Tuning a nanobody against a Sphingomonas DUF2188 domain-containing protein

Target sequence: MADYKLYCLDRNGRIARRHDIVAEDDAAAVAIGRKIDPAVSCELWSGSRKVALLPAGGEPVLVNPPQPKSA

Starting nanobody: QVQLVESGGGLVQPGGSLRLSCAASGFTFEDFRMTWVRQAPGKGPEWIATIIDEESVLYADSTKGRFTISRDNAKNTLYLQMTSLKPEDTALYYCARSTALLSYSSALDYRGPGTQVTVSS

Folding the sequences together gives this model.
Amino acid sequence: MADYKLYCLDRNGRIARRHDIVAEDDAAAVAIGRKIDPAVSCELWSGSRKVALLPAGGEPVLVNPPQPKSA
Amino acid sequence: QVQLVESGGGLVQPGGSLRLSCAASGFTFEDFRMTWVRQAPGKGPEWIATIIDEESVLYADSTKGRFTISRDNAKNTLYLQMTSLKPEDTALYYCARSTALLSYSSALDYRGPGTQVTVSS
Repeated sequence: MADYKLYCLDRNGRIARRHDIVAEDDAAAVAIGRKIDPAVSCELWSGSRKVALLPAGGEPVLVNPPQPKSA
Repeated sequence: QVQLVESGGGLVQPGGSLRLSCAASGFTFEDFRMTWVRQAPGKGPEWIATIIDEESVLYADSTKGRFTISRDNAKNTLYLQMTSLKPEDTALYYCARSTALLSYSSALDYRGPGTQVTVSS
């Protein structure tokens, strides 16, 4: 089980709601997160990692971290 | 009106430390993701770090382990603690407010004028 944070944003980029999610993995956390408020765009995070974008009315977009040291 | 004002820059020797501050006003600071960016002369802007809250932070590889982003929501202030400074860290450092365009990186709508950090013997 891992801890996730869900940040749901208004149209100006302000964080309107914050949620804590506990899930087995990223896919489970995304599934939980998209049910919380599907009409609102949200970002899903796990500590130092942005896991996914959950756009309002759209499909989740998984975020791959930048390659370390490849810059 | 949104205002961001950086301070704490200066001249420091290699290996030294500095703490930058960014005073924010004109918006509900705690509700926005905040970002530090630097720009060296003749180069494009380089993202350094983004913070949402103390648990949700992300760092660029170039400064990871040496720089720490933090915020004090009660004081409407964003911080960047820099250690083990190198001449390559010489740049104008500015804070910026991130917006939710739901792209892959933070979109930035407001930035401060910046504070100069110069690392030289």

The site is a face of beta strands and adjoining loops. The nanobody's CDR1 loop meets target Arg14, Arg18 and Glu43, CDR2 covers target Tyr7 and Trp45, and CDR3 reaches target Pro55 and Val61. Numbering is sequential along each chain, and residues belong to the nanobody unless marked as the target's.

Each mutant is built on the best design so far, the incumbent, and compared with it. All structures and outcomes are computed, and none has been measured.

1. How does Phe32Tyr/Ala100Thr/Tyr104Trp affect binding? Result: Negligibly, by prediction, so the incumbent stays. Trp104 trades target Val61 for target Lys50, Ala52, Leu53 and Val63, while Thr100 only grazes the surface. Position 32 loses target Gly13 and Leu102 loses target Pro55, so gains and losses may cancel.

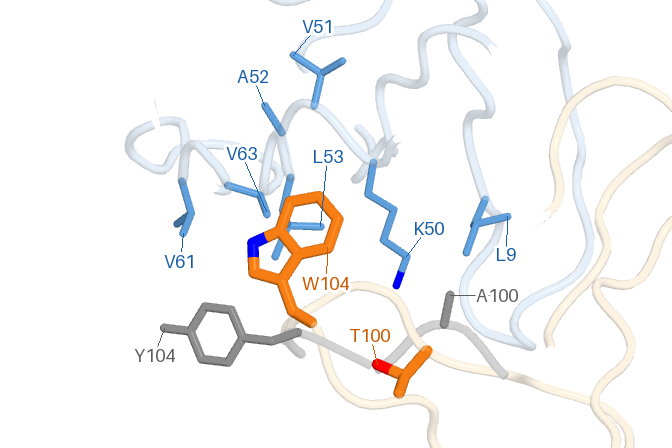
Tyr104Trp and Ala100Thr near target Leu9, Lys50 and Val61, with old side chains gray, new ones orange and target residues blue. Each close-up shows one of several predicted models, with close polar atoms joined by dashes; the discussion ignores those that don't recur across predictions.

2. Is Glu30Asp/Ile52Met/Ser105Trp likely to hurt the interaction? Result: Yes, predicted binding falls, and the mutant is dropped. It cannot be placed reliably, so its contacts are unknown. Ile52 rests against target Tyr7 and Trp45, where a longer methionine may fit poorly.

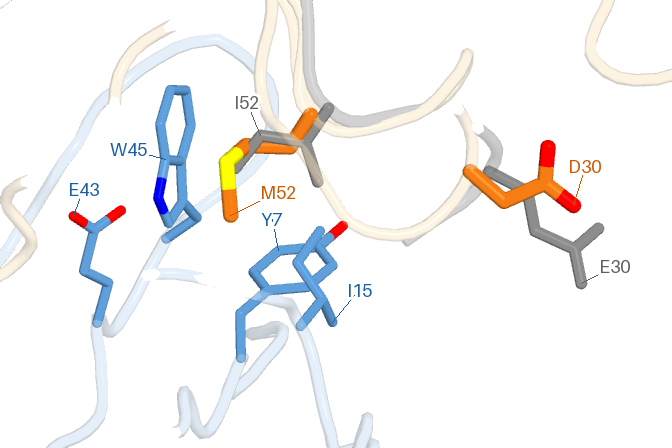
Ile52Met and Glu30Asp, with target Tyr7, Ile15 and Trp45.

3. Claim: Ser56Gln binds better than the incumbent. Agree or disagree? Result: Agree, it is predicted to bind better and is carried forward. Glutamine keeps serine's hydrogen bond to target Tyr7 and its packing against target Tyr7 and Trp45, and its longer reach adds a hydrogen bond to the target's Gly47 backbone. Asp53 also gains a salt bridge with target Arg18.

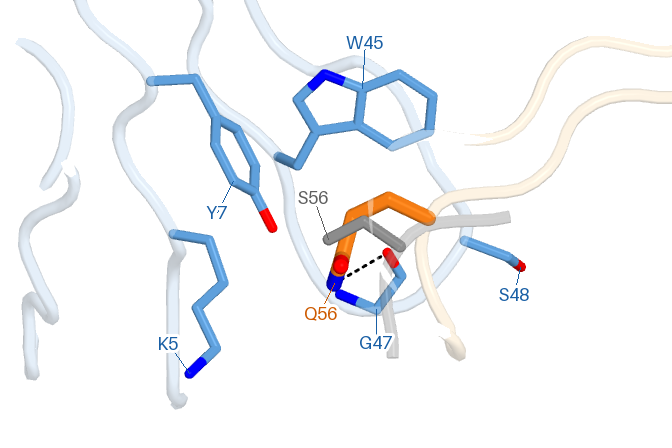
Ser56Gln beside target Tyr7, Trp45 and Gly47.

4. How does binding shift, if at all, with Glu30Trp/Gln56Asp? Result: Sharply downward in the prediction, and the incumbent stays. No dependable complex emerges. Glu30 bonds to target Arg18 through its backbone, which tryptophan could in principle preserve. Aspartate at 56, however, lacks glutamine's hydrogen bond donor and probably cannot hold target Gly47.

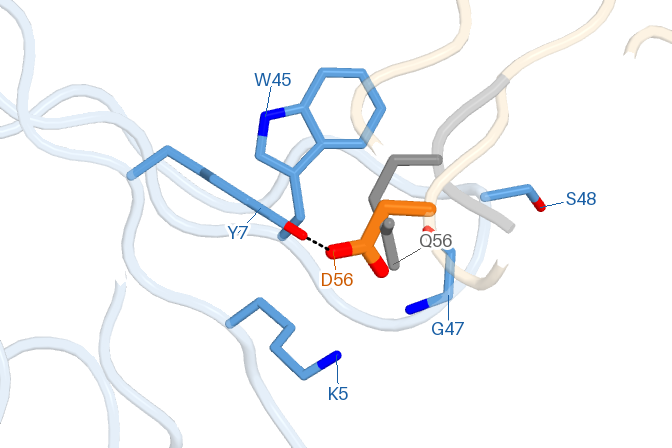
Gln56Asp beside target Tyr7, Trp45 and Gly47.

5. Could Ile52Leu/Asp53Tyr/Leu102Ile/Tyr104Trp weaken the interaction? Result: Yes, it is predicted to weaken it greatly and is discarded. Its placement is uncertain. Tyrosine cannot replace Asp53's salt bridge with target Arg18, and altered branching at 52 and 102 may disturb packing, but no single change can be blamed.

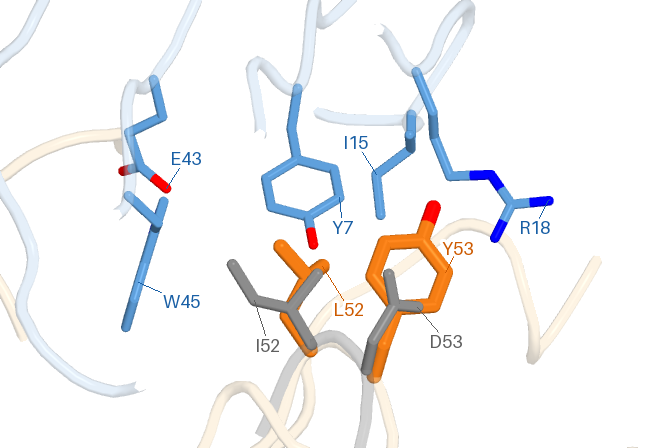
Ile52Leu and Asp53Tyr near target Tyr7, Arg18 and Trp45.

6. What is the impact of Gln56Asn/Thr99Arg/Tyr104Pro? Result: Strongly negative, by prediction, so nothing is kept. With no trustworthy structure, the causes are guesses. Asparagine may fall short of target Gly47, arginine adds bulk where Thr99 skims target Asn12 and Gly13, and proline could distort CDR3.

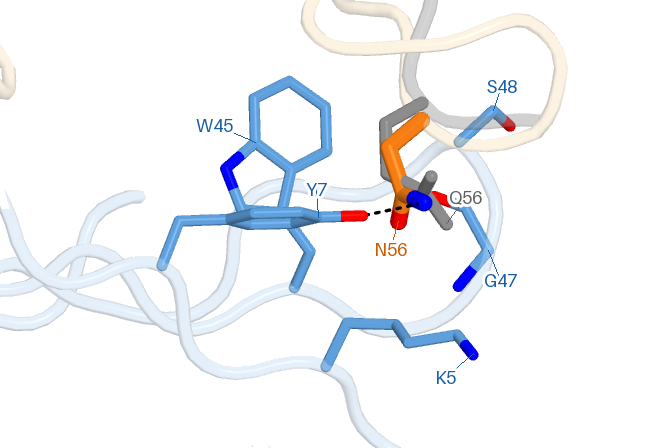
Gln56Asn beside target Tyr7, Trp45 and Gly47.

7. Is Gln56Lys/Thr99Ser/Ala100Trp likely to hurt the interaction? Result: Yes, computed binding is far worse, and the incumbent stands. The mutant finds no convincing fit. Lysine may not reproduce Gln56's hydrogen bonds, and tryptophan may crowd the spot where Ala100 brushes target Glu43.

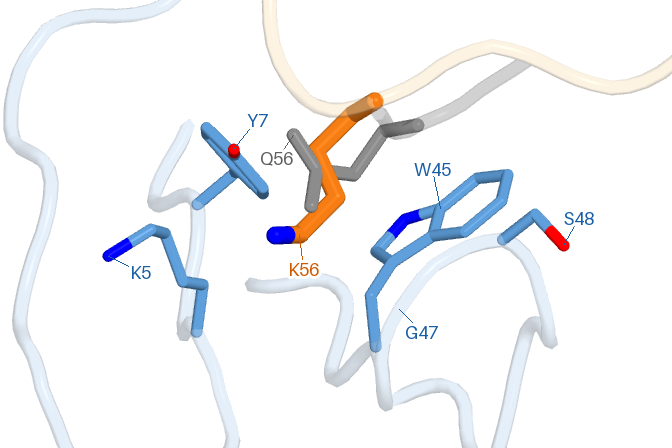
Gln56Lys near target Lys5, Tyr7 and Trp45.

8. Claim: Asp53Ile/Leu58Glu/Leu101Tyr beats the incumbent. Agree or disagree? Result: Disagree; it is predicted to bind far worse and is set aside. Its contacts are unresolved. Isoleucine forfeits the salt bridge to target Arg18, and tyrosine may be too large where Leu101 nestles among target Leu9, Glu43 and Leu53. The effect of Glu58 cannot be separated from these.

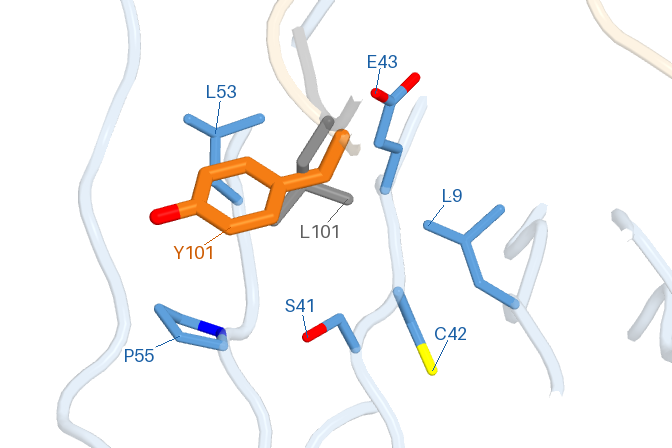
Leu101Tyr among target Leu9, Glu43 and Leu53.

9. How does binding shift with Phe32Leu/Ile52Leu/Leu58Ile? Result: Predicted binding drops steeply, leaving the incumbent in place. These conservative swaps yield no reliable arrangement. Phe32 lies against target Gly13 and Arg14, while Ile52 and Leu58 both touch target Trp45, so shape may matter as much as hydrophobicity.

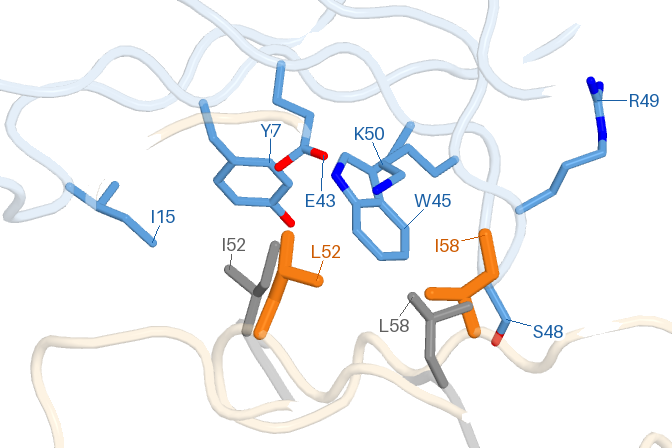
Ile52Leu and Leu58Ile near target Tyr7, Trp45 and Lys50.

10. Could Asp31Leu/Gln56Tyr/Leu101Gly/Leu102Tyr weaken the interaction? Result: Yes, severely in the prediction, and it is dropped. The changes remove Asp31's charge near target Arg14 and Arg18, Gln56's amide and Leu101's packing side chain. With every CDR altered and no credible complex, the cause stays open.

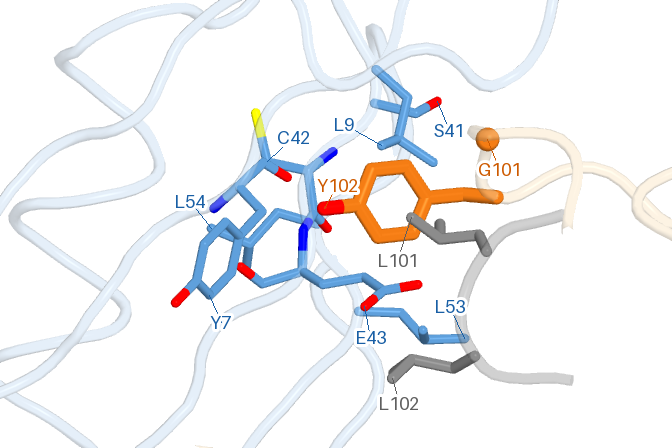
Leu102Tyr and Leu101Gly laid onto the incumbent's pose, near target Leu9, Glu43 and Leu53.

11. How would you describe the impact of Asp31Trp? Result: Strongly negative for predicted binding, so Asp31 stays. Aspartate forms salt bridges with target Arg14 and Arg18 and pairs backbone to backbone with target Ile15. The mutant cannot be positioned with confidence, perhaps because the bulky ring obstructs that close approach.

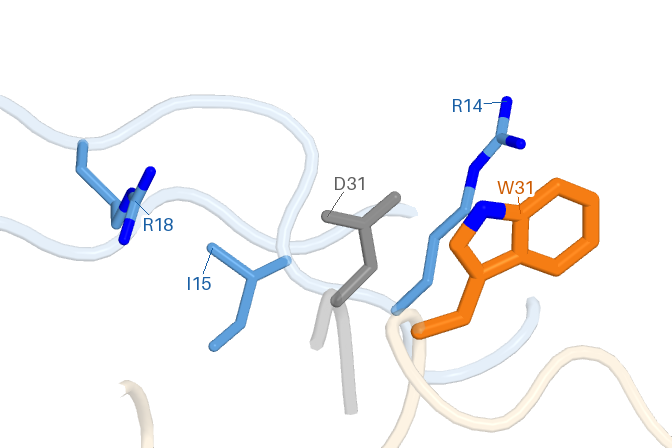
Asp31Trp beside target Arg14, Ile15 and Arg18.

12. Is Asp31Asn/Arg33Gln/Leu102Val likely to hurt the interaction? Result: Yes, it is expected to hurt badly and is rejected. No clear binding mode appears. The amides give up Asp31's salt bridges and Arg33's bridge to target Glu43, while valine shortens a side chain touching target Lys50 and Leu53. Which loss matters is unclear.

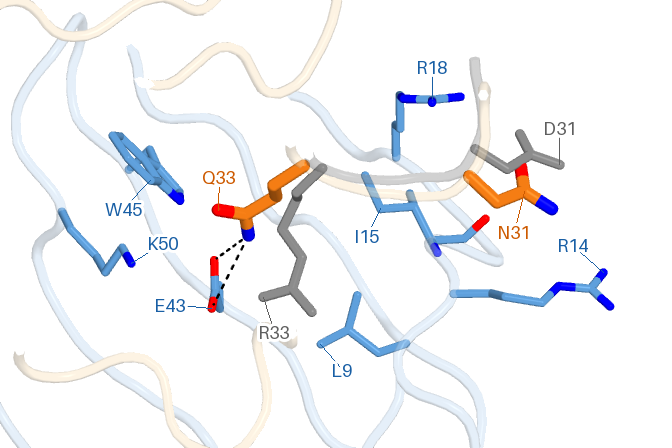
Asp31Asn and Arg33Gln near target Arg14, Arg18 and Glu43.

13. Claim: Ile52Val/Leu58Glu is a better binder than the incumbent. Agree or disagree? Result: Agree, modelled binding improves, and both changes are kept. The smaller Val52 still contacts target Tyr7 and Trp45. Glu58 stays against target Trp45 and turns simple packing with target Lys50 into a salt bridge, a plausible source of the gain. Mutant 8 therefore probably suffers from its other changes.

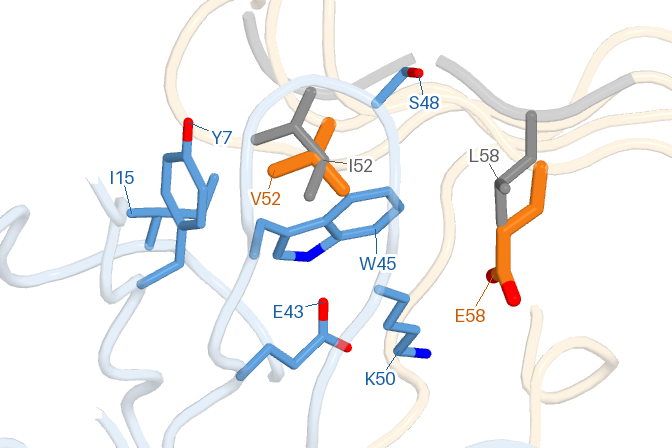
Ile52Val and Leu58Glu near target Tyr7, Trp45 and Lys50.

14. How does binding shift, if at all, with Phe32Trp/Leu101Ser/Leu102Phe? Result: Upward in the prediction, making this the incumbent. The broader Trp32 ring keeps target Gly13 and Arg14 and extends to target Asn12. Ser101 leaves target Leu9 for target Glu43 and bonds through its backbone to target Lys50, while Phe102 retains target Leu53. Either loop could supply the benefit.

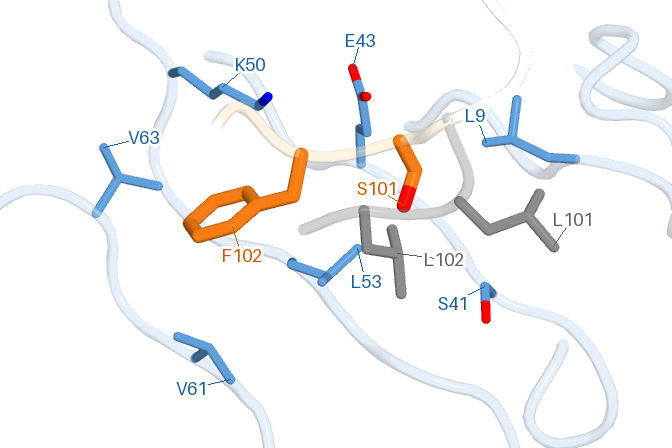
Leu101Ser and Leu102Phe near target Glu43, Lys50 and Leu53.

15. Could Arg33Phe/Val57Ile/Ala100Gly/Ser105Ile weaken the interaction? Result: Unlikely; it is predicted to strengthen it, and all four changes carry forward. Phe33 sacrifices the salt bridge to target Glu43 but sits against target Tyr7, Leu9, Ile15 and Glu43, a largely hydrophobic patch that seems to suit a ring. The other changed residues make little or no contact. Elsewhere, Thr28 gains a hydrogen bond to target Arg14 and the Ser101 backbone gains one to target Glu43.

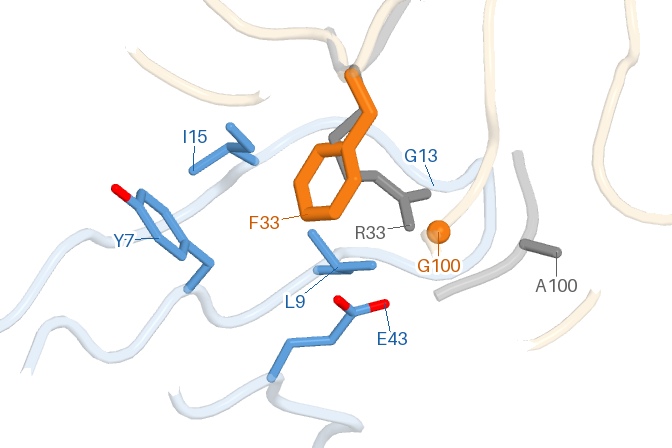
Arg33Phe and Ala100Gly near target Tyr7, Leu9, Ile15 and Glu43.

16. What impact does Asp31Met/Phe102Tyr have? Result: A negligible one, by prediction, so the incumbent stays. Met31 loses the salt bridges but keeps its packing with target Arg14 and backbone bond to target Ile15. Tyr102 adds hydrogen bonds to the backbone of target Ala52 and Leu53, which may compensate.

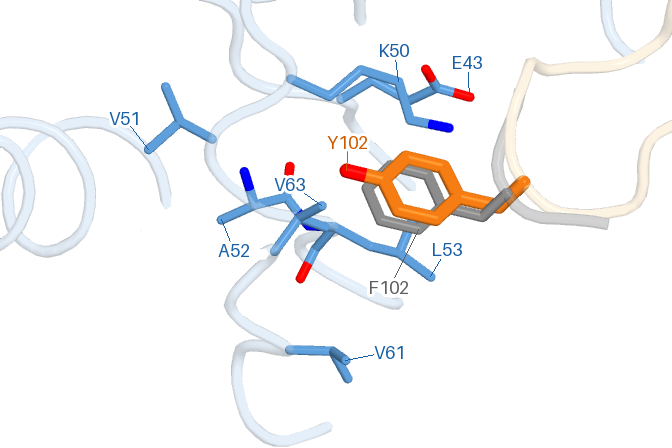
Phe102Tyr near target Lys50, Ala52, Leu53 and Val63.

17. Is Asp31Ile/Asp53Tyr/Gln56Met likely to hurt the interaction? Result: Yes, predicted binding is far weaker, and the mutant is dropped. Its geometry is undetermined. It removes both acidic partners of target Arg18 and the amide that reaches target Gly47, perhaps too much polar anchoring to lose together.

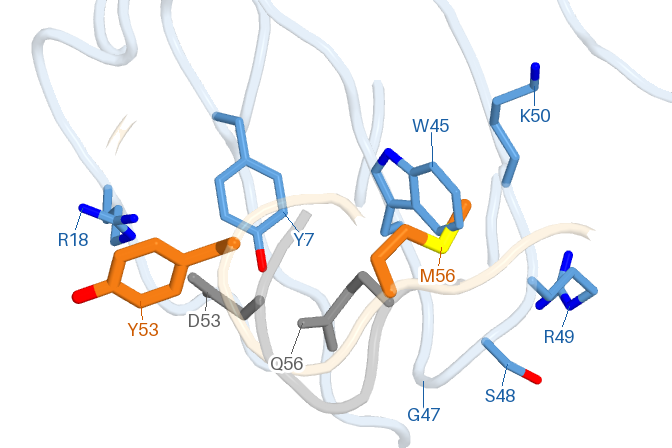
Gln56Met and Asp53Tyr laid onto the incumbent's pose, near target Tyr7, Arg18 and Gly47.

18. Claim: Thr28Gly/Phe33Lys binds better than the incumbent. Agree or disagree? Result: Disagree; computed binding is far worse, and neither change is kept. Lys33 restores a salt bridge to target Glu43 but abandons target Tyr7, Leu9 and Ile15 and brings positive charge close to target Lys50. Gly28 loses the hydrogen bond to target Arg14, so both changes may contribute.

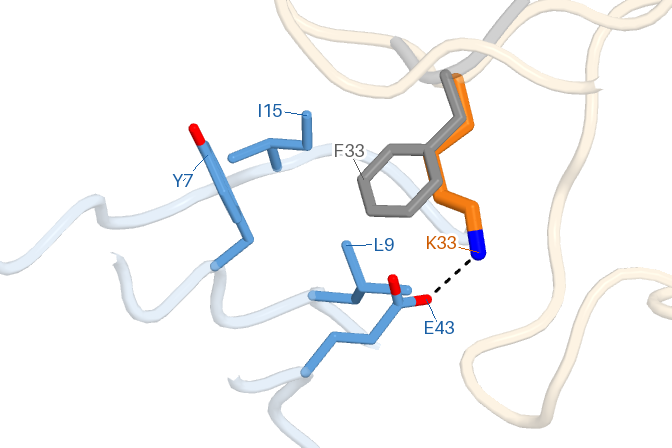
Phe33Lys among target Tyr7, Leu9, Ile15 and Glu43.

The best design combines mutants 3, 13, 14 and 15. It has a confidently modelled interface and is predicted to bind far better than the starting nanobody.

Final sequence: QVQLVESGGGLVQPGGSLRLSCAASGFTFEDWFMTWVRQAPGKGPEWIATIVDEEQIEYADSTKGRFTISRDNAKNTLYLQMTSLKPEDTALYYCARSTGSFSYISALDYRGPGTQVTVSS

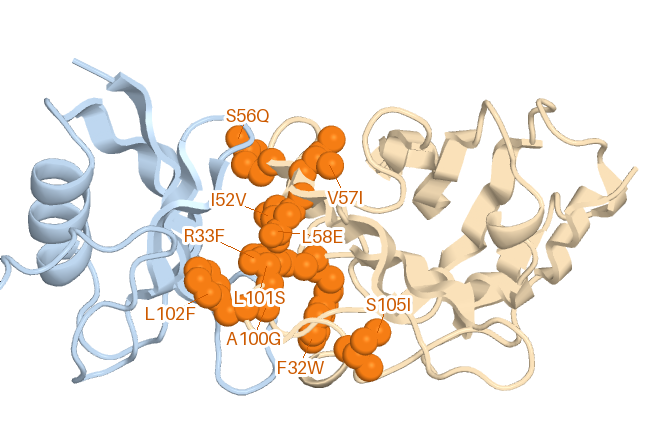
The final complex, with the target pale blue, the nanobody pale orange and side chains that differ from the start as orange spheres.

So what does this target want? In CDR1, the predictions favor aromatic rings: Trp32 along the target's Asn12 to Arg14 loop, and Phe33 on target Tyr7, Leu9 and Ile15. In CDR2, they favor compact Val52 and hydrogen-bonding Gln56 against target Tyr7 and Trp45. In CDR3, they favor small, polar Ser101 at target Glu43 and aromatic Phe102 over target Leu53. Only Gln56's benefit is shown in isolation.

Acidic side chains complete the predicted interface, with Asp31 facing target Arg14 and Arg18, Asp53 facing target Arg18, and Glu58 facing target Lys50, although Met31 is tolerated alongside Tyr102. The predictions argue against tryptophan at 31 and, on evidence from combined changes only, against leucine or methionine at 52, lysine at 33, and giving up Asp53 or Gln56.